Mutating an antibody Fv against the carrier domain of dmxL2

The target is the carrier domain of the highly reducing polyketide synthase dmxL2 from Cryptosporiopsis sp.

Target sequence: EASDSVLEALVRQVAKMFQTPPSEIDTSRFLHSYGIDSLVAIEIVNWVMREAKSTMTVFDVLAGVPMTTFCNRIAAKS

Starting Fv, with heavy and light chains each numbered sequentially: VH: EVQLVESGGGLVQPGGSLRLSCAASGFTVDDYIMSWVRQAPGKGPEWVANIFPGSDLTHYVDSVKGRFTISRDNAKNSLYLQMNSLRAEDTAVYYCARLENDTGTRFYWGQGTLVTVSS VL: DIQMTQSPSSLSASVGDRVTVTCRASEFIYDHLNWYQQKPGKAPKVLIYAADNLESGVPSRFSGSGSGTDFTLTISSLQPEDFATYYCQQYKDLPVTFGQGTKLEIK

Modelled complex:
Amino acid sequence: EASDSVLEALVRQVAKMFQTPPSEIDTSRFLHSYGIDSLVAIEIVNWVMREAKSTMTVFDVLAGVPMTTFCNRIAAKS
Amino acid sequence: EVQLVESGGGLVQPGGSLRLSCAASGFTVDDYIMSWVRQAPGKGPEWVANIFPGSDLTHYVDSVKGRFTISRDNAKNSLYLQMNSLRAEDTAVYYCARLENDTGTRFYWGQGTLVTVSS
Amino acid sequence: DIQMTQSPSSLSASVGDRVTVTCRASEFIYDHLNWYQQKPGKAPKVLIYAADNLESGVPSRFSGSGSGTDFTLTISSLQPEDFATYYCQQYKDLPVTFGQGTKLEIK
Repeated sequence: EASDSVLEALVRQVAKMFQTPPSEIDTSRFLHSYGIDSLVAIEIVNWVMREAKSTMTVFDVLAGVPMTTFCNRIAAKS
Repeated sequence: EVQLVESGGGLVQPGGSLRLSCAASGFTVDDYIMSWVRQAPGKGPEWVANIFPGSDLTHYVDSVKGRFTISRDNAKNSLYLQMNSLRAEDTAVYYCARLENDTGTRFYWGQGTLVTVSS
Repeated sequence: DIQMTQSPSSLSASVGDRVTVTCRASEFIYDHLNWYQQKPGKAPKVLIYAADNLESGVPSRFSGSGSGTDFTLTISSLQPEDFATYYCQQYKDLPVTFGQGTKLEIK
């Protein structure tokens, strides 16, 4: 529920960052598929803190977990 | 059962090279942030390098940049550390480690392999 | 890099004692701190993650507290197997860093 709202917001943000339609974002695989560097990971951490008041880390962003799992963690920490 | 088994340690002279290996079982190495962490005698652990899942993104502690290379072989489910231009201060037990991918970025450690750099 | 400073460096205690060890971060790390136990000749083992969460299989006499920059590991009633070296580790930023350790010795 709260994680679904976080997921919708994250999909829109990722879509902006990669200049991709939101409908094409694969929520089952997020960062592994795109070869994300540490600068993009830091940007996501900062966005999560700004928008969800959640204290995620670069390790959370770069972990080998689905985007849905990441959003559950964001919601649990807000 | 999750296991990490390091090998390739030994005695080497300054300026020499070693390649450390880590055979992983019970999980897929490409699903986790994998690390090398070292511990010099009588000292606390020091993180050395990460390789990130699903990519070739790597990160190193400054003291080893340009000398050490972390790599992964997904077909063998194995992690490697190529160590070149070794120095006395590189003497340590080297641990292969998996960073857990739940809450709390903590290490699951192998048994370690000793590298001694001495003339 | 975030520096982690542990105190004391060493501590002597008796079986049954309550002991506390501290870890101080050089900058704010929220609750992004883990505690490890290491016995001679062995790899470190996680005790506490995210400041105050007990790792599965770790006895309940171990507990963690703190947030921000100051963190504490407490052993409520020391057992013979608890004589070891204890390390804190932050994961707020790259690179992860460890404290220098607190050696807990039998009195």

All structures and binding outcomes described here come from computation, and none has been measured.

The first mutant carries heavy D102S. The original aspartate sits in CDR-H3 and only grazes target R73. The result is a predicted loss against the parent, meaning the best design so far, which here is the starting Fv. The mutant has no reliable bound pose, so the contacts of the serine are unknown. A negative charge can attract an arginine even without close contact, and removing that attraction may be the cost. The aspartate stays.

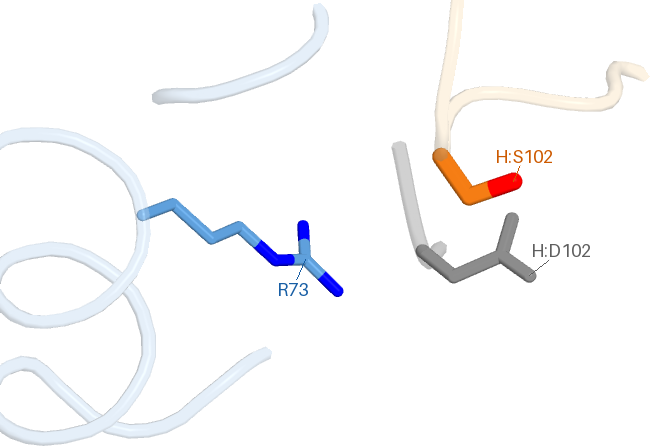
Heavy D102S is shown beside target R73, with the old side chain in gray, the new one in orange and the target in blue. Here and below, any dashes link polar atoms that lie close in one sampled model; the text follows the consensus of the predictions, so the two can differ.

Heavy L57M alters a CDR-H2 leucine that lies lightly against target I36, D37, S38 and L62. Predicted binding is essentially unchanged, and the parent is kept. The methionine brushes target I36, D37 and L62 but no longer reaches S38. Both side chains are nonpolar and similar in volume, and this loose contact probably does little to distinguish a branched chain from a flexible, unbranched one.

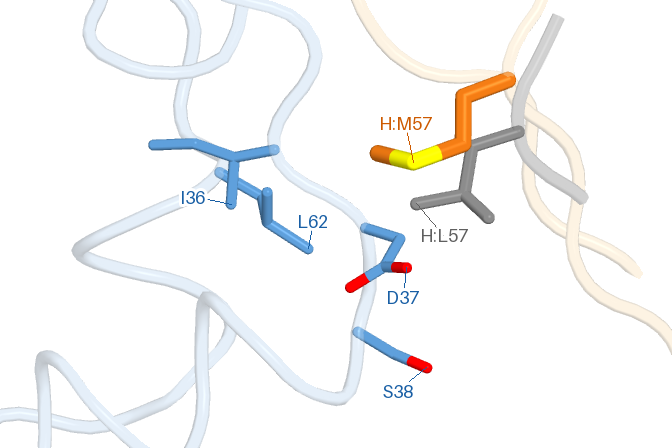
Heavy L57M is shown with target I36, D37, S38 and L62.

In the same loop, heavy P53H replaces a proline that rests against target H32 and G64. A predicted loss follows, and the mutation is dropped. The mutant cannot be placed on the target with confidence, so the reason has to be inferred. Proline is compact and restrains its own backbone, while a glycine on the target allows a close approach. A larger histidine may crowd that spot, loosen the loop, or both.

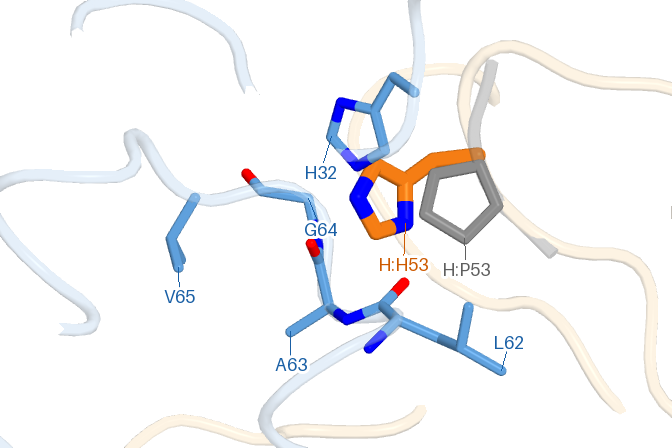
Heavy P53H is overlaid on the parent's pose, among target H32, L62, A63, G64 and V65.

Heavy F107M changes a CDR-H3 phenylalanine that has no consistent contact with the target. This mutant shows a predicted gain and becomes the parent. The methionine makes no lasting contact either, so the contacts do not explain the result. One possibility is that a more pliable side chain near the base of CDR-H3 changes how the loop settles or how the heavy and light domains fit together.

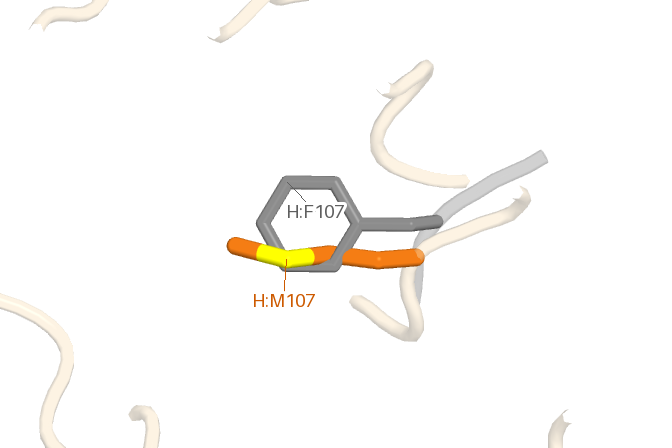
Heavy F107M is shown with no target residue near enough to draw.

With heavy M107 in place, heavy G54S adds a side chain to a CDR-H2 glycine that just reaches target H32. The outcome is a predicted loss, and the glycine is retained. No dependable pose shows where the serine would lie. Glycine can adopt backbone angles that are costly for other residues, so the turn after heavy P53 may need that freedom, or it may simply lack room for a side chain.

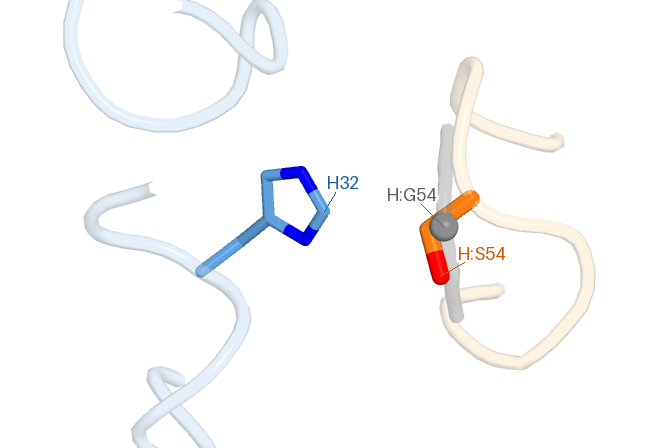
Heavy G54S is shown next to target H32.

Heavy N101V replaces a CDR-H3 asparagine whose backbone forms a hydrogen bond with target R73. Neither a gain nor a loss is predicted, so the parent stands. The valine lies against target F59, D60 and A63, and heavy P53 also picks up contact with target A63, but the hydrogen bond is no longer seen. The new packing appears to be roughly an even trade for the polar interaction.

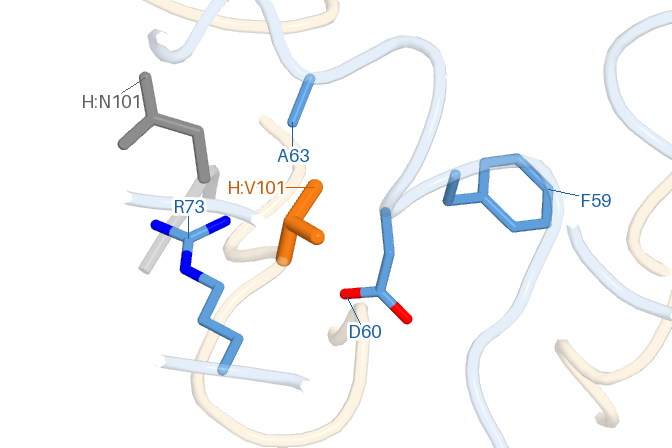
Heavy N101V is shown with target F59, D60, A63 and R73.

In CDR-L1, light H32V removes a histidine that hydrogen-bonds to the backbone of target T55 and sits against target T55 and T57. The mutation brings a predicted loss and is set aside. Although the mutant's pose is uncertain, the chemistry suggests a reason. The histidine ring supplies both a flat packing surface and nitrogen atoms for hydrogen bonding, which suits a patch of threonines and exposed backbone. Valine is shorter, and its side chain cannot form a hydrogen bond.

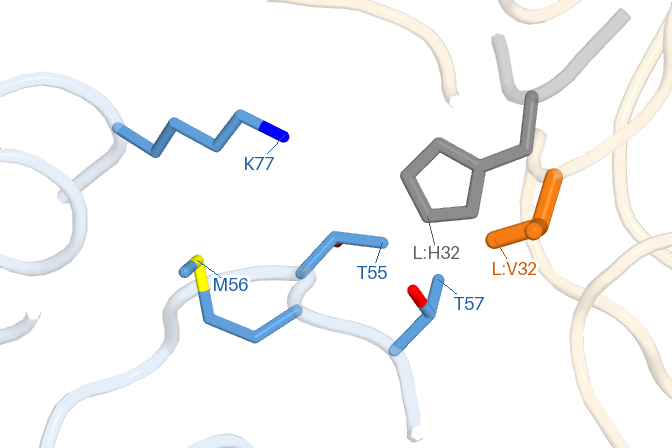
Light H32V is shown with target T55, M56, T57 and K77.

Light K92L changes a CDR-L3 lysine that has only glancing contact with target T57. Here too there is a predicted loss, and the parent is unchanged. No trustworthy pose emerges for the mutant, and so faint an original contact explains little. The position may be largely exposed to water at the rim of the interface, where a charged side chain is more comfortable than leucine.

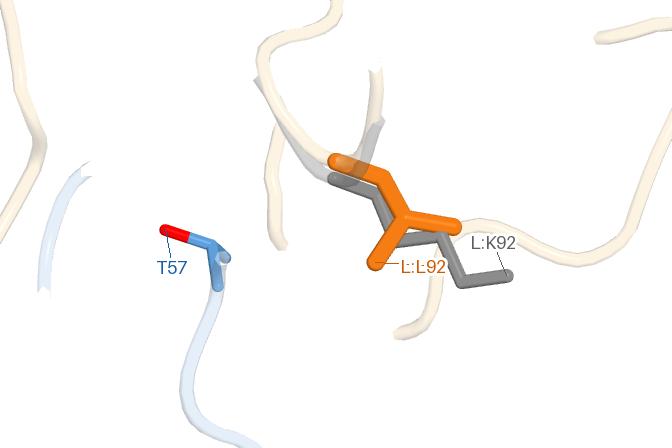
Light K92L is shown beside target T57.

Heavy N101T returns to the CDR-H3 asparagine and its backbone hydrogen bond to target R73. The mutant is predicted to bind about as well as the parent and is not carried forward. Threonine gives up the hydrogen bond and settles against target F59 and A63, while heavy P53 again gains contact with target A63. Threonine and valine have nearly the same branched shape, and their similar behavior suggests that this shape finds an alternative fit of about equal worth, with or without a hydroxyl group.

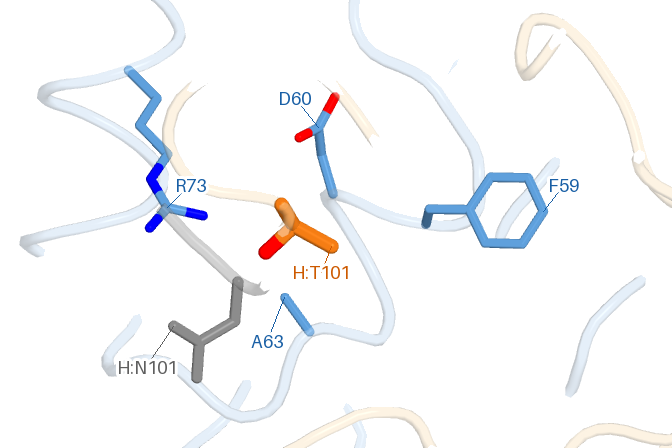
Heavy N101T is shown with target F59, D60, A63 and R73.

The double mutant heavy N50W/D102W puts a tryptophan into both CDR-H2 and CDR-H3. In the current parent, heavy N50 skims target F59, and the backbone of heavy D102 hydrogen-bonds to target R73. The predicted loss is large, and both mutations are discarded. The mutant has no convincing bound pose. A tryptophan at heavy position 50 may intrude on the space occupied by target F59, and one at heavy position 102 removes the same negative charge that the serine did while adding considerable bulk. Neither mutation is tested alone, so the loss cannot be divided between them.

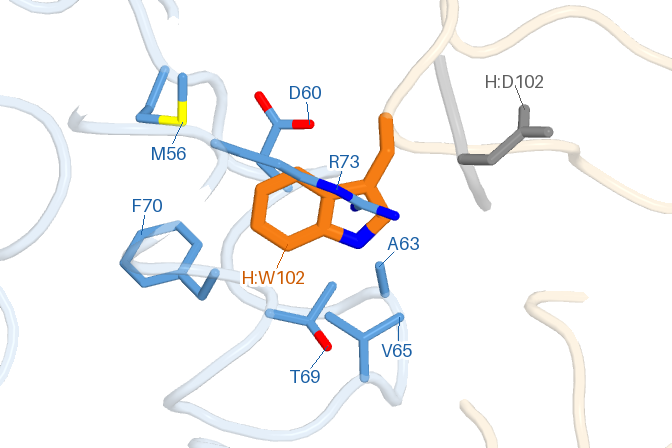
Heavy D102W is overlaid on the parent's pose, with target M56, D60, A63, V65, T69, F70 and R73.

Light K92E/L94E introduces two glutamates into CDR-L3. The lysine being replaced grazes target T57, and the leucine lies against target V58 and F59. Together the mutations give a predicted gain, and this mutant takes over as the parent. Light E92 still makes only faint contact with target T57, while light E94 keeps the contact with target F59 but not V58. Nearby, light H32 gains a hydrogen bond to target K77.

The added negative charge may suit a target surface that includes R73 and K77, although neither glutamate can be credited separately. Set beside light K92L, the result suggests that the lysine itself is dispensable, and that the earlier loss may have come from putting a nonpolar residue in its place.

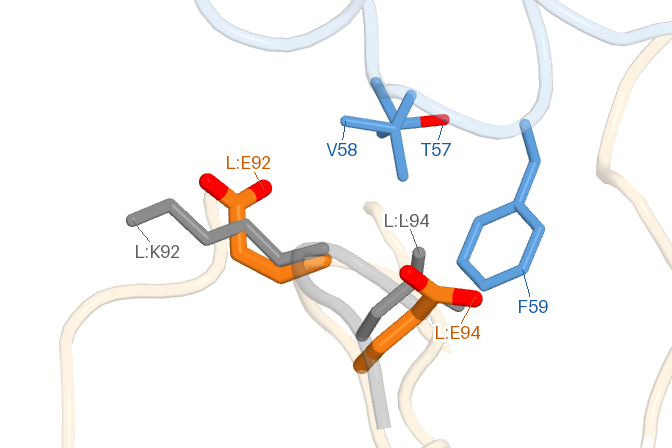
Light K92E/L94E is shown with target T57, V58 and F59.

On this background, light P95D replaces a CDR-L3 proline that makes no persistent contact with the target. A further gain is predicted, and the aspartate joins the parent. It makes no steady contact of its own, but its neighbor, light E94, leaves target F59 and forms a hydrogen bond with target S38. Removing the proline probably lets the loop turn that glutamate toward a hydroxyl group, a more suitable partner for a carboxylate than an aromatic ring. The extra negative charge may also contribute.

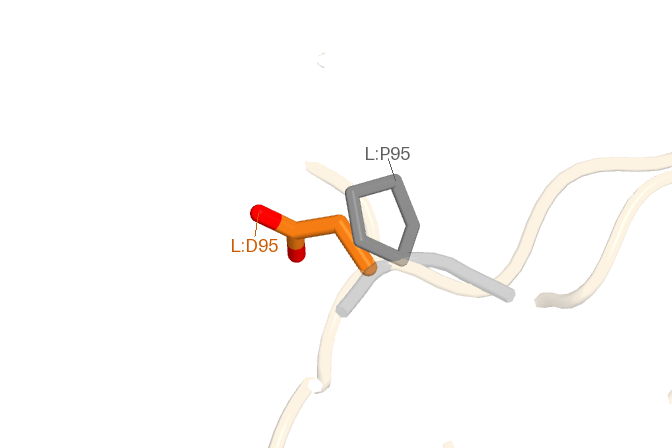
Light P95D is shown with no target residue in drawing range.

Light D93S changes the aspartate between the two glutamates, a residue in marginal contact with target F59. The prediction stays about level, and the parent is kept. Serine touches target F59 just as lightly. This side chain seems to contribute little, which also suggests that not every negative charge in the loop is needed.

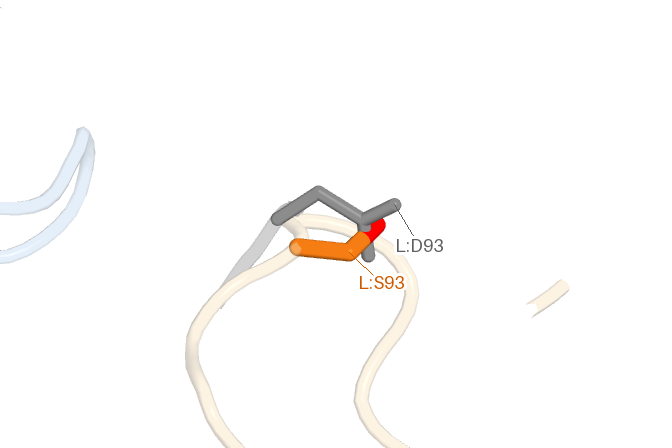
Light D93S is shown without target residues, none being close enough to draw.

Light D93S/V96I combines that serine with a mutation farther along CDR-L3. In the parent, light D93 grazes target F59 and light V96 is packed against it. No appreciable change in binding is predicted, and neither mutation is adopted. The serine remains at the fringe of target F59, and the isoleucine rests on the ring as the valine did. Both mutations may be neutral, although the pair by itself cannot exclude opposing effects that cancel.

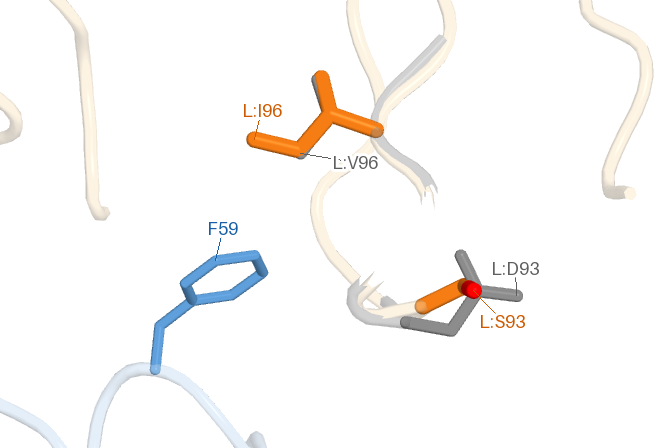
Light D93S/V96I is shown with target F59.

Light V96I alone enlarges the valine that lies against target F59 by one carbon. This mutant also comes out about even with the parent in predicted binding, so the valine stays. The isoleucine preserves the same contact. With both single mutants and the double mutant neutral, cancellation is unlikely, and the site appears to accept either branched nonpolar residue without rewarding the larger one.

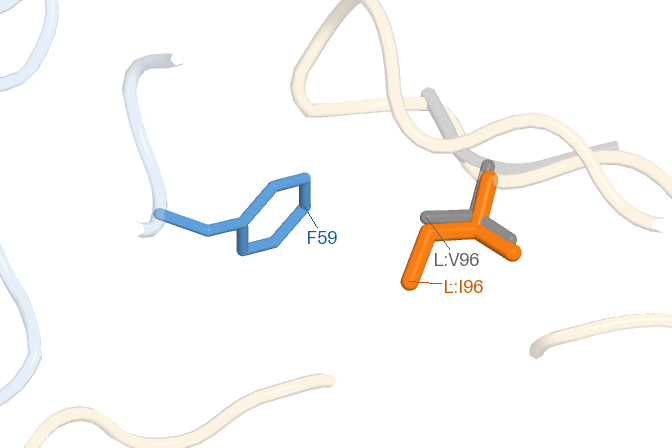
Light V96I is shown against target F59.

The best design overall carries heavy F107M and light K92E/L94E/P95D. It shows a large predicted gain over the starting Fv, and its modelled interface is of moderate confidence.

Final sequence: VH: EVQLVESGGGLVQPGGSLRLSCAASGFTVDDYIMSWVRQAPGKGPEWVANIFPGSDLTHYVDSVKGRFTISRDNAKNSLYLQMNSLRAEDTAVYYCARLENDTGTRMYWGQGTLVTVSS VL: DIQMTQSPSSLSASVGDRVTVTCRASEFIYDHLNWYQQKPGKAPKVLIYAADNLESGVPSRFSGSGSGTDFTLTISSLQPEDFATYYCQQYEDEDVTFGQGTKLEIK

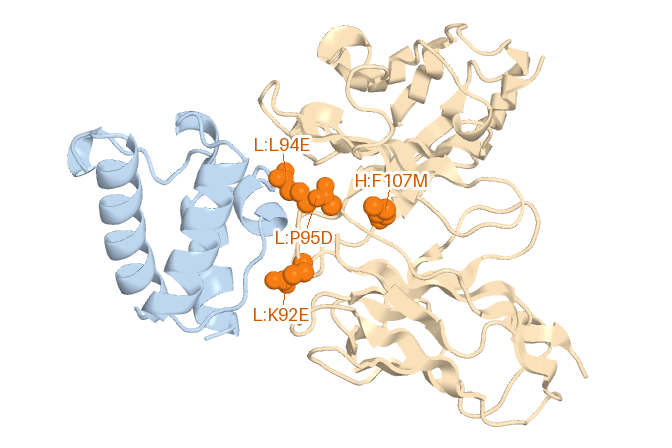
The whole final complex is shown with the target in pale blue, the Fv in pale orange and the side chains that differ from the start as orange spheres.

For this target, the predictions favor a binder that surrounds target F59 with nonpolar surface and meets the nearby polar residues with hydrogen bonds and complementary charge. In the final model, heavy I33, L99 and T105 and light Y91 and V96 gather around that phenylalanine. Of these, only light position 96 is tested, and it takes valine or isoleucine equally well. Heavy F52 and L57 cover target L62, with methionine an acceptable substitute for the leucine. Beside target H32 and G64, the predictions prefer the compact pair of heavy P53 and G54.

Among the polar contacts, light H32 hydrogen-bonds to the backbone of target T55 and to target K77, and light D31 forms a salt bridge with the same lysine. Near target R73, aspartate is favored at heavy position 102, whereas heavy position 101 accepts asparagine, valine or threonine. The predictions also favor an acidic CDR-L3, with aspartate replacing the proline at light position 95 and light E94 reaching target S38, along with methionine at heavy position 107. Light position 95 and heavy position 107 show that residues with no steady target contact can still matter. The changes they disfavor are larger residues in the CDR-H2 turn, aliphatic replacements at light positions 32 and 92, removal of the acid at heavy position 102 and, most strongly, the pair of tryptophans at heavy positions 50 and 102.